Scientist: The target is an arsenate reductase from Nevskiaceae, possibly a single domain of it, and the binder is an 80-residue minibinder.

Target sequence: MITVYGIKNCDTVQRALARLKDEGIDFRFHDFKSDGLSSEHAAQWIAELGVDAVVNRKGTTWRKLDAQTQAKVAKSEGEAAKVLASHPSLVKRPVIESSQGVTVGFAKGDEDTVLSRLR

Starting binder sequence: SIVEEIKRVLKRFKGKFPPEPREMMERFIRFLEENAPGGLSPDLIRIMINMSQSLVNNYGHMNLEFKRELERLIRMLRRR

This is the structural model for those sequences.
């Protein structure tokens, strides 16, 4: 089973979903806005990929966090996971989970590489 | 316990791997230490399977003893 996590109206997420459909790849979509994000899933992704790969520090959600909360993200994987669960828009998107592991993002230069892991 | 068995395998073998898989194994050990004391929920078991399977699929070719040991533990997790 392949699961795509993200925010439904995000352009990159929608492009990823369209490409998976065009490729005939069966998947389930998990929308952070409607379904939330557990700290356990955030911790899994951080453990698999590392904090820097998962956390978006370039967006407005990050910039609006107070310095104490930003510091928690750098302090430990467990604290980072709790911050992401409370602020799912901090997760770089899409997150794609498959039997081959977890990837983050769907940049135009990486699309074919990401898709090759899903077959 | 299955958690301690997985940690033992990760600790035993991590030094035999290059930095990227070694760091993943170290993060997995910390994940288990932080999340398993509350008990093994179905979600936690699924996550443990996913992380273990990811290590096998991506890095198991680098050390067959590690692959065999971790595959055995995955089978034990799936029977729960």
């Amino acid at each position: 089973m392949i699961t795509v996590y993200g925010i439904k109206n995000c352009d990159t997420v929608q492009r990823a979903l369209a490409r998976l459909k065009d490729e005939g790849i069966d998947f389930r979509f998990h929308d952070f806005k409607s379904d939330g994000l557990s700290s356990e899933h955030a911790a899994q992704w951080i453990a698999e990929l590392g904090v820097d790969a998962v956390v978006n520090r370039k967006g407005t959600t990050w910039r609006k966090l107070d310095a104490q909360t930003q510091a928690k993200v750098a302090k430990s994987e467990g604290e980072a996971a709790k911050v992401l669960a409370s602020h799912p828009s901090l997760v770089k998107r899409p997150v794609i989970e498959s039997s081959q592991g977890v990837t983050v993002g769907f940049a135009k230069g990486d699309e074919d590489t990401v898709l090759s892991r899903l077959r | 316990s299955i958690v301690e068995e997985i940690k033992r395998v990760l600790k035993r073998f991590k030094g035999k791997f290059p930095p990227e898989p070694r760091e993943m194994m170290e993060r997995f050990i910390r994940f288990l230490e932080e999340n398993a004391p509350g008990g093994l929920s179905p979600d936690l078991i699924r996550i443990m399977i996913n992380m273990s399977q990811s290590l096998v699929n991506n890095y198991g070719h680098m050390n067959l003893e590690f692959k065999r040991e971790l595959e055995r533990l995955i089978r034990m997790l799936r029977r729960r």

Where is the site?

Colleague: It centres on a target helix running from about Ser39 to Leu49, with neighbouring loops and a second helix bearing Glu77. The binder faces it with helices 2 and 3. Every structure and binding outcome here is a computational prediction, not a measurement. Each variant is compared with the template, the best design so far.

Scientist: In which direction does R30G, in helix 2, push binding?

Colleague: Sharply downward, in the prediction. The binder's Arg30 forms a salt bridge with target Glu77, whereas the glycine variant cannot be placed reliably on the target. Glycine removes the positive charge and tends to destabilize helices, so either effect could contribute.

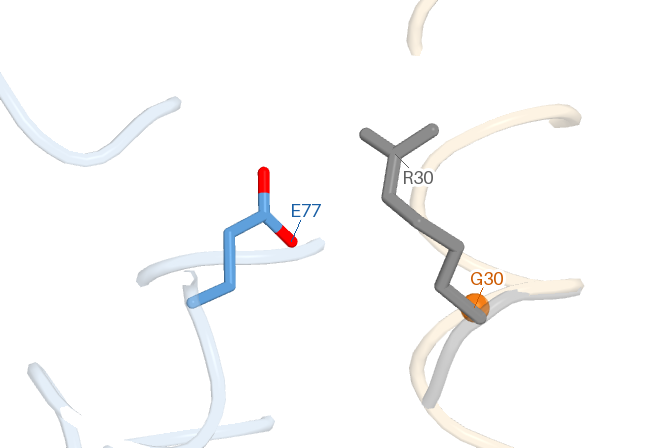
R30G beside target Glu77, with the old side chain in gray, the new residue in orange and target residues in blue. The close-ups each come from a single predicted structure, whose polar contacts are dashed; some don't hold up in repeat predictions, and the text doesn't count them.

Scientist: With N50F in helix 3, would the binder hold the target more firmly?

Colleague: No, it is predicted to hold about as firmly as before. Binder Asn50 only grazes the target, while phenylalanine rests against target Glu48, Glu97, Ser98 and Gly101, and binder Phe31 gains contact with target Gln44. However, hydrogen bonds from binder Arg46 to target His41 and from binder Ser54 to target Glu48 disappear. The gains and losses may cancel, and the template stays.

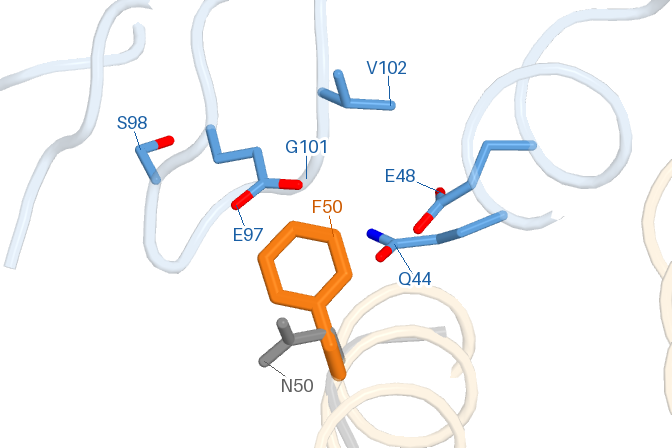
N50F among target Gln44, Glu48, Glu97, Ser98 and Gly101.

Scientist: What consequence does N35W, in helix 2, have for binding?

Colleague: Predicted binding becomes stronger. Binder Asn35 hardly reaches target Glu40, but tryptophan lies against Ser39, Glu40 and Ala43 at the start of the target's central helix. Its broad ring probably covers surface that the small amide leaves exposed. This variant becomes the template.

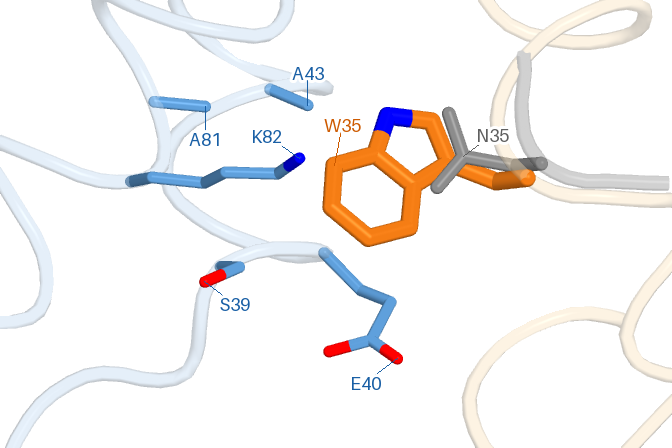
N35W with target Ser39, Glu40, Ala43, Ala81 and Lys82.

Scientist: Does R30K weaken binding?

Colleague: Yes, greatly, according to the prediction. The template has binder Arg30 paired with target Glu77, and the lysine variant has no dependable bound arrangement. Lysine keeps the charge and suits a helix, so those properties seem insufficient. Arginine's longer reach and flat guanidinium group, well matched to a carboxylate, may be what both lysine and glycine lack.

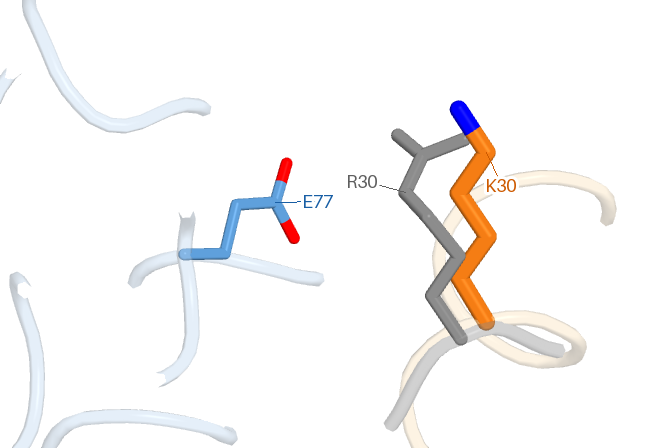
R30K beside target Glu77.

Scientist: Which way does S54M, in helix 3, move binding?

Colleague: Downward, as modelled. In this template, binder Ser54 just brushes target Glu48, Gln100 and Gly101. Methionine presses against them, and binder Arg46 gains a salt bridge with target Glu97. But binder Met24 leaves target Glu48, and binder Arg27 loses its hydrogen bond to the backbone of target Ile46. The added bulk may displace more valuable contacts, so serine stays.

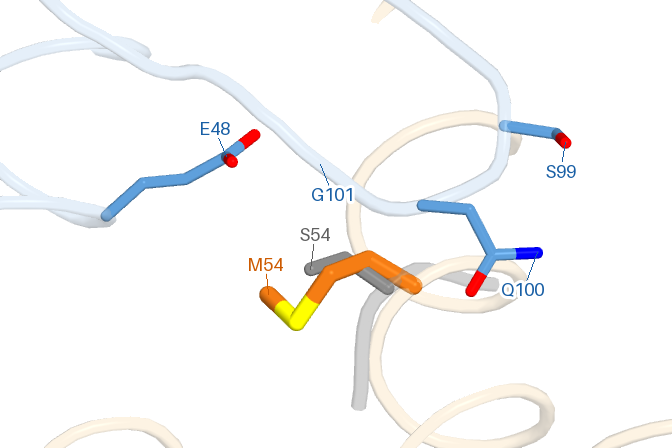
S54M near target Glu48, Ser99, Gln100 and Gly101.

Scientist: Would R27L, in helix 2, give the binder a firmer hold?

Colleague: No, the expected hold is far weaker. Binder Arg27 donates hydrogen bonds to the backbone of target Ile46, Ala47 and Glu48, and lies against Ala47 and Gly50. This is the end of the target helix, where exposed carbonyl oxygens suit a positively charged donor. Leucine's side chain cannot make those bonds, which plausibly explains why no convincing complex emerges.

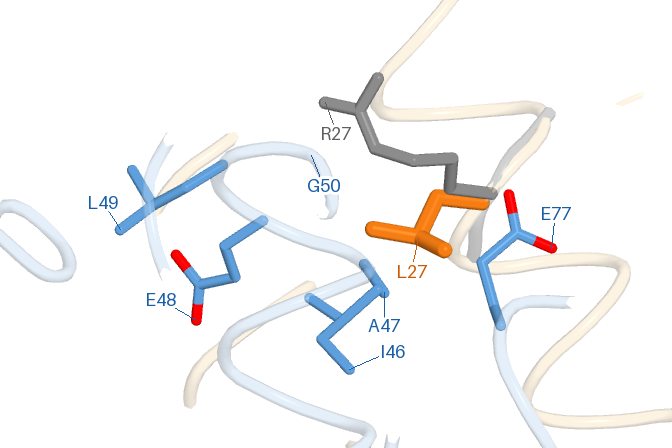
R27L laid onto the template's pose, with target Ile46 through Gly50 and Glu77.

Scientist: What does R46W, in helix 3, do to binding?

Colleague: Computed binding becomes much weaker. Binder Arg46 has no consistent target contact in this template, yet with tryptophan the binder's placement becomes uncertain, so the template's contacts don't explain the result. In the starting design this arginine reaches target His41 and Glu97, which hints that a bulky, uncharged ring may suit that polar neighbourhood poorly.

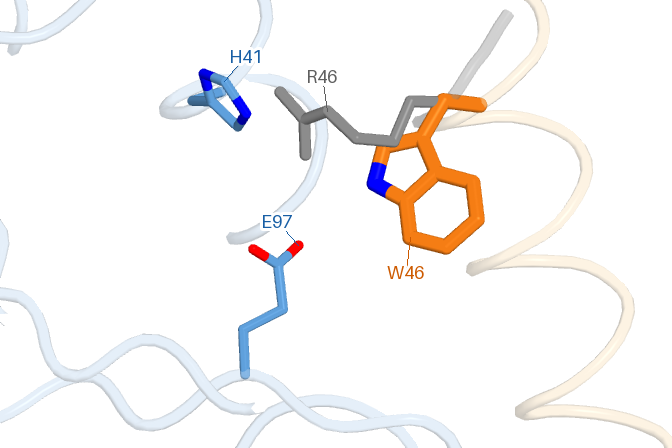
R46W near target His41 and Glu97.

Scientist: Does E34M, in helix 2, weaken binding?

Colleague: Yes, it is predicted to. Binder Glu34 sits at the fringe of target Gly78 and Lys82. Methionine settles more closely on Gly78, while binder Met51 loses contact with target Ala47. Removing a negative charge near the target's Lys82 may cost more than the new packing returns, although the template shows no salt bridge there.

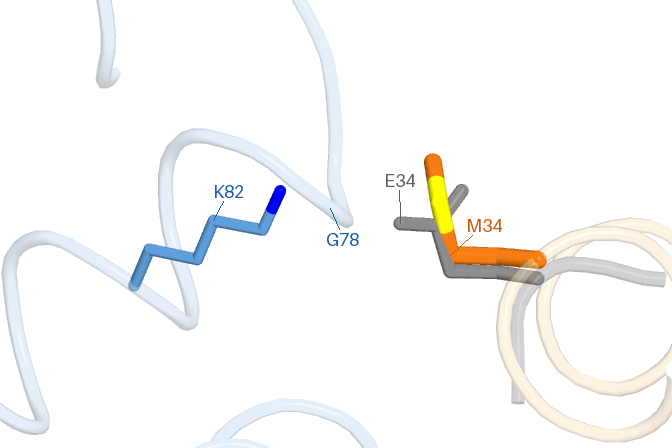
E34M beside target Gly78 and Lys82.

Scientist: And in which direction does E34L push it?

Colleague: Downward too, in the prediction. Leucine only skims target Gly78 and lacks glutamate's light contact with target Lys82. Both nonpolar replacements fare worse, whether or not they pack closely, which suggests that this edge of the interface prefers a polar or acidic side chain. The template keeps Glu34.

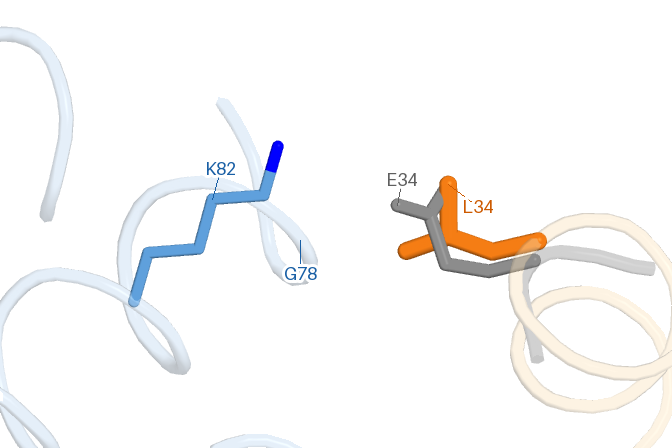
E34L beside target Gly78 and Lys82.

Scientist: If helix 3 carried M51Y, would the binder hold on more firmly?

Colleague: No, much less firmly, by the computation. Binder Met51 fits against Gln44, Ala47 and Glu48 on one face of the target helix. With tyrosine, no trustworthy bound structure appears. A rigid ring with a polar tip is probably hard to accommodate where a flexible, nonpolar chain fits.

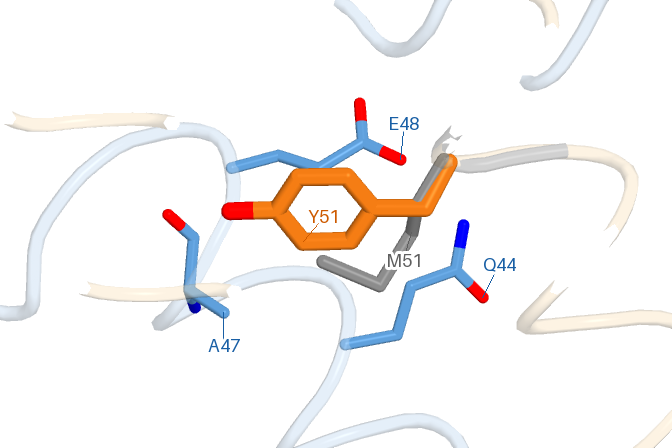
M51Y with target Gln44, Ala47 and Glu48.

Scientist: What consequence does R27P have?

Colleague: Modelled binding becomes far weaker. Proline cannot supply the hydrogen bonds that binder Arg27 makes to the end of the target helix, and the variant has no well-defined position on the target. Proline may also distort binder helix 2, but helix-friendly leucine fares badly too, so losing arginine could be enough.

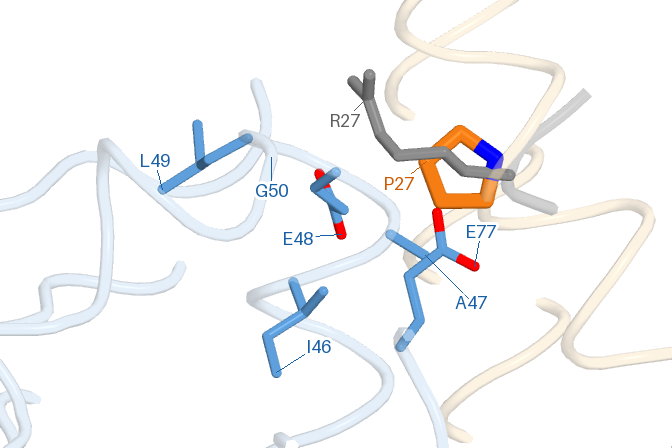
R27P laid onto the template's pose, with target Ile46 through Gly50 and Glu77.

Scientist: Does F31M, in helix 2, weaken binding?

Colleague: No, predicted binding looks essentially unaffected. Binder Phe31 rests on target Ala43. Methionine keeps that contact and extends to target Ala47, while binder Trp35 picks up target Lys82. Either nonpolar side chain seems able to cover this alanine surface. The extra contacts bring no clear gain, so Phe31 stays in the template.

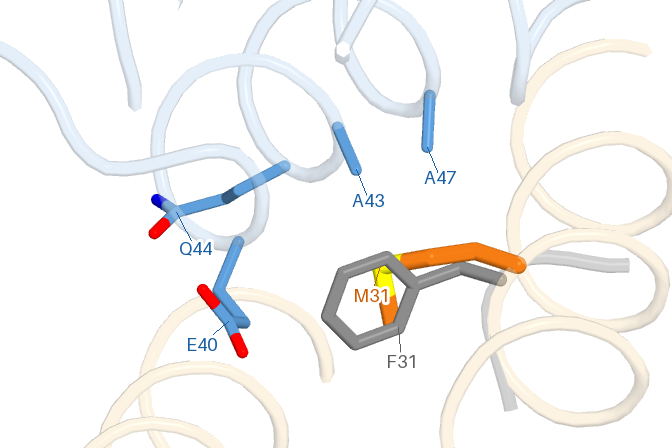
F31M with target Glu40, Ala43, Gln44 and Ala47.

Scientist: Where does R27Y send binding?

Colleague: Steeply downward, as computed. The binder again lacks a reliable placement once Arg27 is gone. Tyrosine is large and can donate a hydrogen bond, but its neutral hydroxyl is unlikely to replace a charged group spanning the backbone of target Ile46, Ala47 and Glu48. Together with leucine and proline, it points to a need for arginine's particular chemistry.

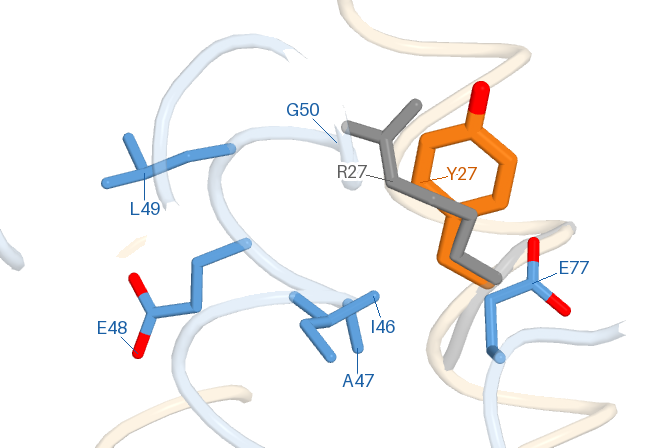
R27Y laid onto the template's pose, with target Ile46 through Gly50 and Glu77.

Scientist: With D43E in helix 3, would the binder grip more firmly?

Colleague: Yes, the predicted grip is firmer. Binder Asp43 makes no lasting contact with the target. Glutamate, longer by a methylene group, forms a hydrogen bond with target Ser38, just before the central helix. It also comes near the like-charged target Glu40, but the new bond appears to outweigh any repulsion. D43E joins N35W in the template.

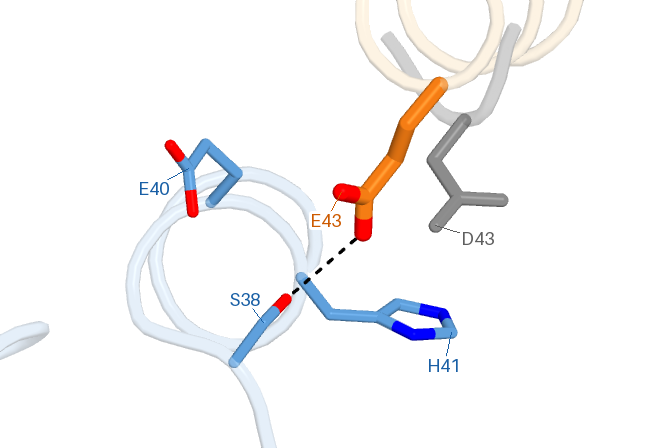
D43E near target Ser38, Glu40 and His41.

Scientist: How does I47T, in helix 3, affect binding?

Colleague: Binding is expected to become much weaker. Binder Ile47 lies against target Glu40 and Gln44, and threonine retains only Gln44. Binder Glu43 loses its bond to target Ser38 and its closeness to Glu40, and binder Asn58 loses its bond to the backbone of target Gln100. Binder Phe31 gains contact with target Gln44 and Ala47, apparently without compensating. The smaller, more polar side chain may let the binder settle differently.

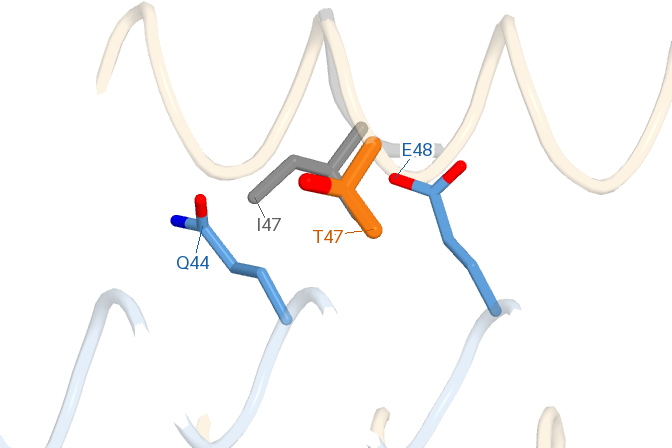
I47T with target Gln44 and Glu48, the old binder laid onto the new pose.

Scientist: Is binding weakened by F31H?

Colleague: Yes, severely, in the prediction. Histidine touches target Gln44 and Ala47 as well as the Ala43 that phenylalanine covers. Elsewhere, binder Met24 parts from target Glu48, binder Trp35 from target Ser39, and binder Glu43 from target Ser38. Since methionine is tolerated here, the likely trouble is burying a polar ring against alanine methyl groups. Touching more residues need not mean a better fit.

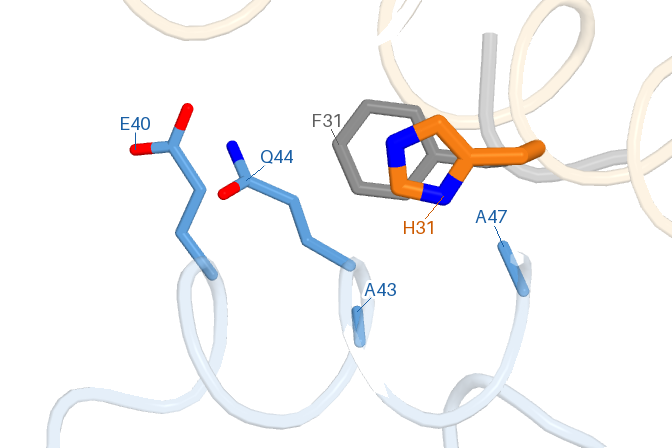
F31H with target Glu40, Ala43, Gln44 and Ala47.

Scientist: In which direction does M51L push binding?

Colleague: Strongly upward, as modelled. Binder Leu51 meets the same target residues as methionine, namely Gln44, Ala47 and Glu48, so the contacts alone don't explain the gain. Leucine may fit more snugly and give up less flexibility on binding, without tyrosine's bulk. The edit is carried into the template.

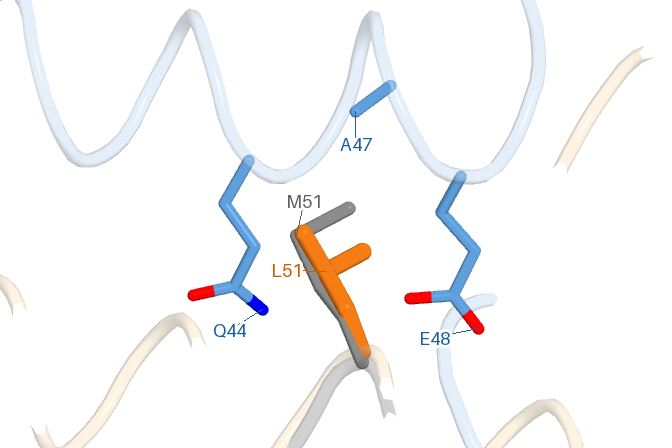
M51L with target Gln44, Ala47 and Glu48.

Scientist: Which design is best overall?

Colleague: N35W+D43E+M51L, which is predicted to bind far better than the start and has a confidently modelled interface.

Its sequence: SIVEEIKRVLKRFKGKFPPEPREMMERFIRFLEEWAPGGLSPELIRIMINLSQSLVNNYGHMNLEFKRELERLIRMLRRR

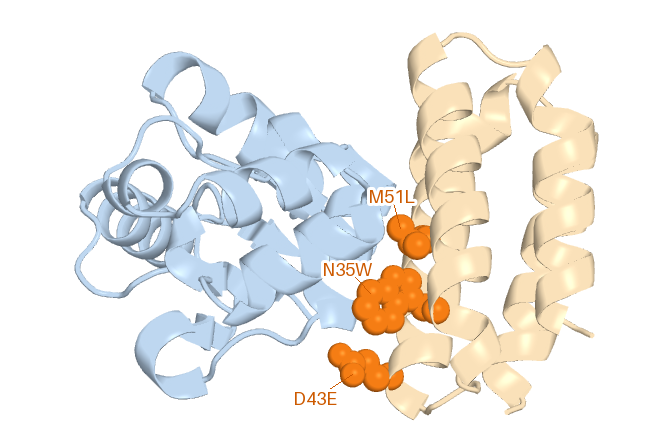
The whole final complex, with the target in pale blue, the binder in pale orange and side chains that differ from the start as orange spheres.

Scientist: So what does this target want from a binder?

Colleague: The predictions favor nonpolar cover along the target's central helix, bordered by well-placed polar groups. On the binder, that means phenylalanine or methionine at 31 over target Ala43, tryptophan at 35 by target Ser39 and Glu40, isoleucine at 47 against target Glu40 and Gln44, and leucine at 51 against target Gln44, Ala47 and Glu48.

Among the binder's polar residues, they favor Arg27 for the backbone at the end of that helix, Arg30 for target Glu77, and Glu43 for target Ser38. Charge alone seems insufficient, since lysine at 30 and aspartate at 43 both do less well. Binder Ser54 bonds to target Glu48 in the final model. Binder Asn57 and Asn58 bond to the backbone of target Ser99 and Gln100, and Asn58 also to target Arg117, though no variant tests those asparagines.

The predictions argue against replacing binder Arg27 or Arg30, putting polar side chains at 31 or 47, placing large rings at 46 or 51, making 34 nonpolar, or enlarging 54 to methionine. They favor added contact where it suits the local chemistry and leaves the existing interactions in place.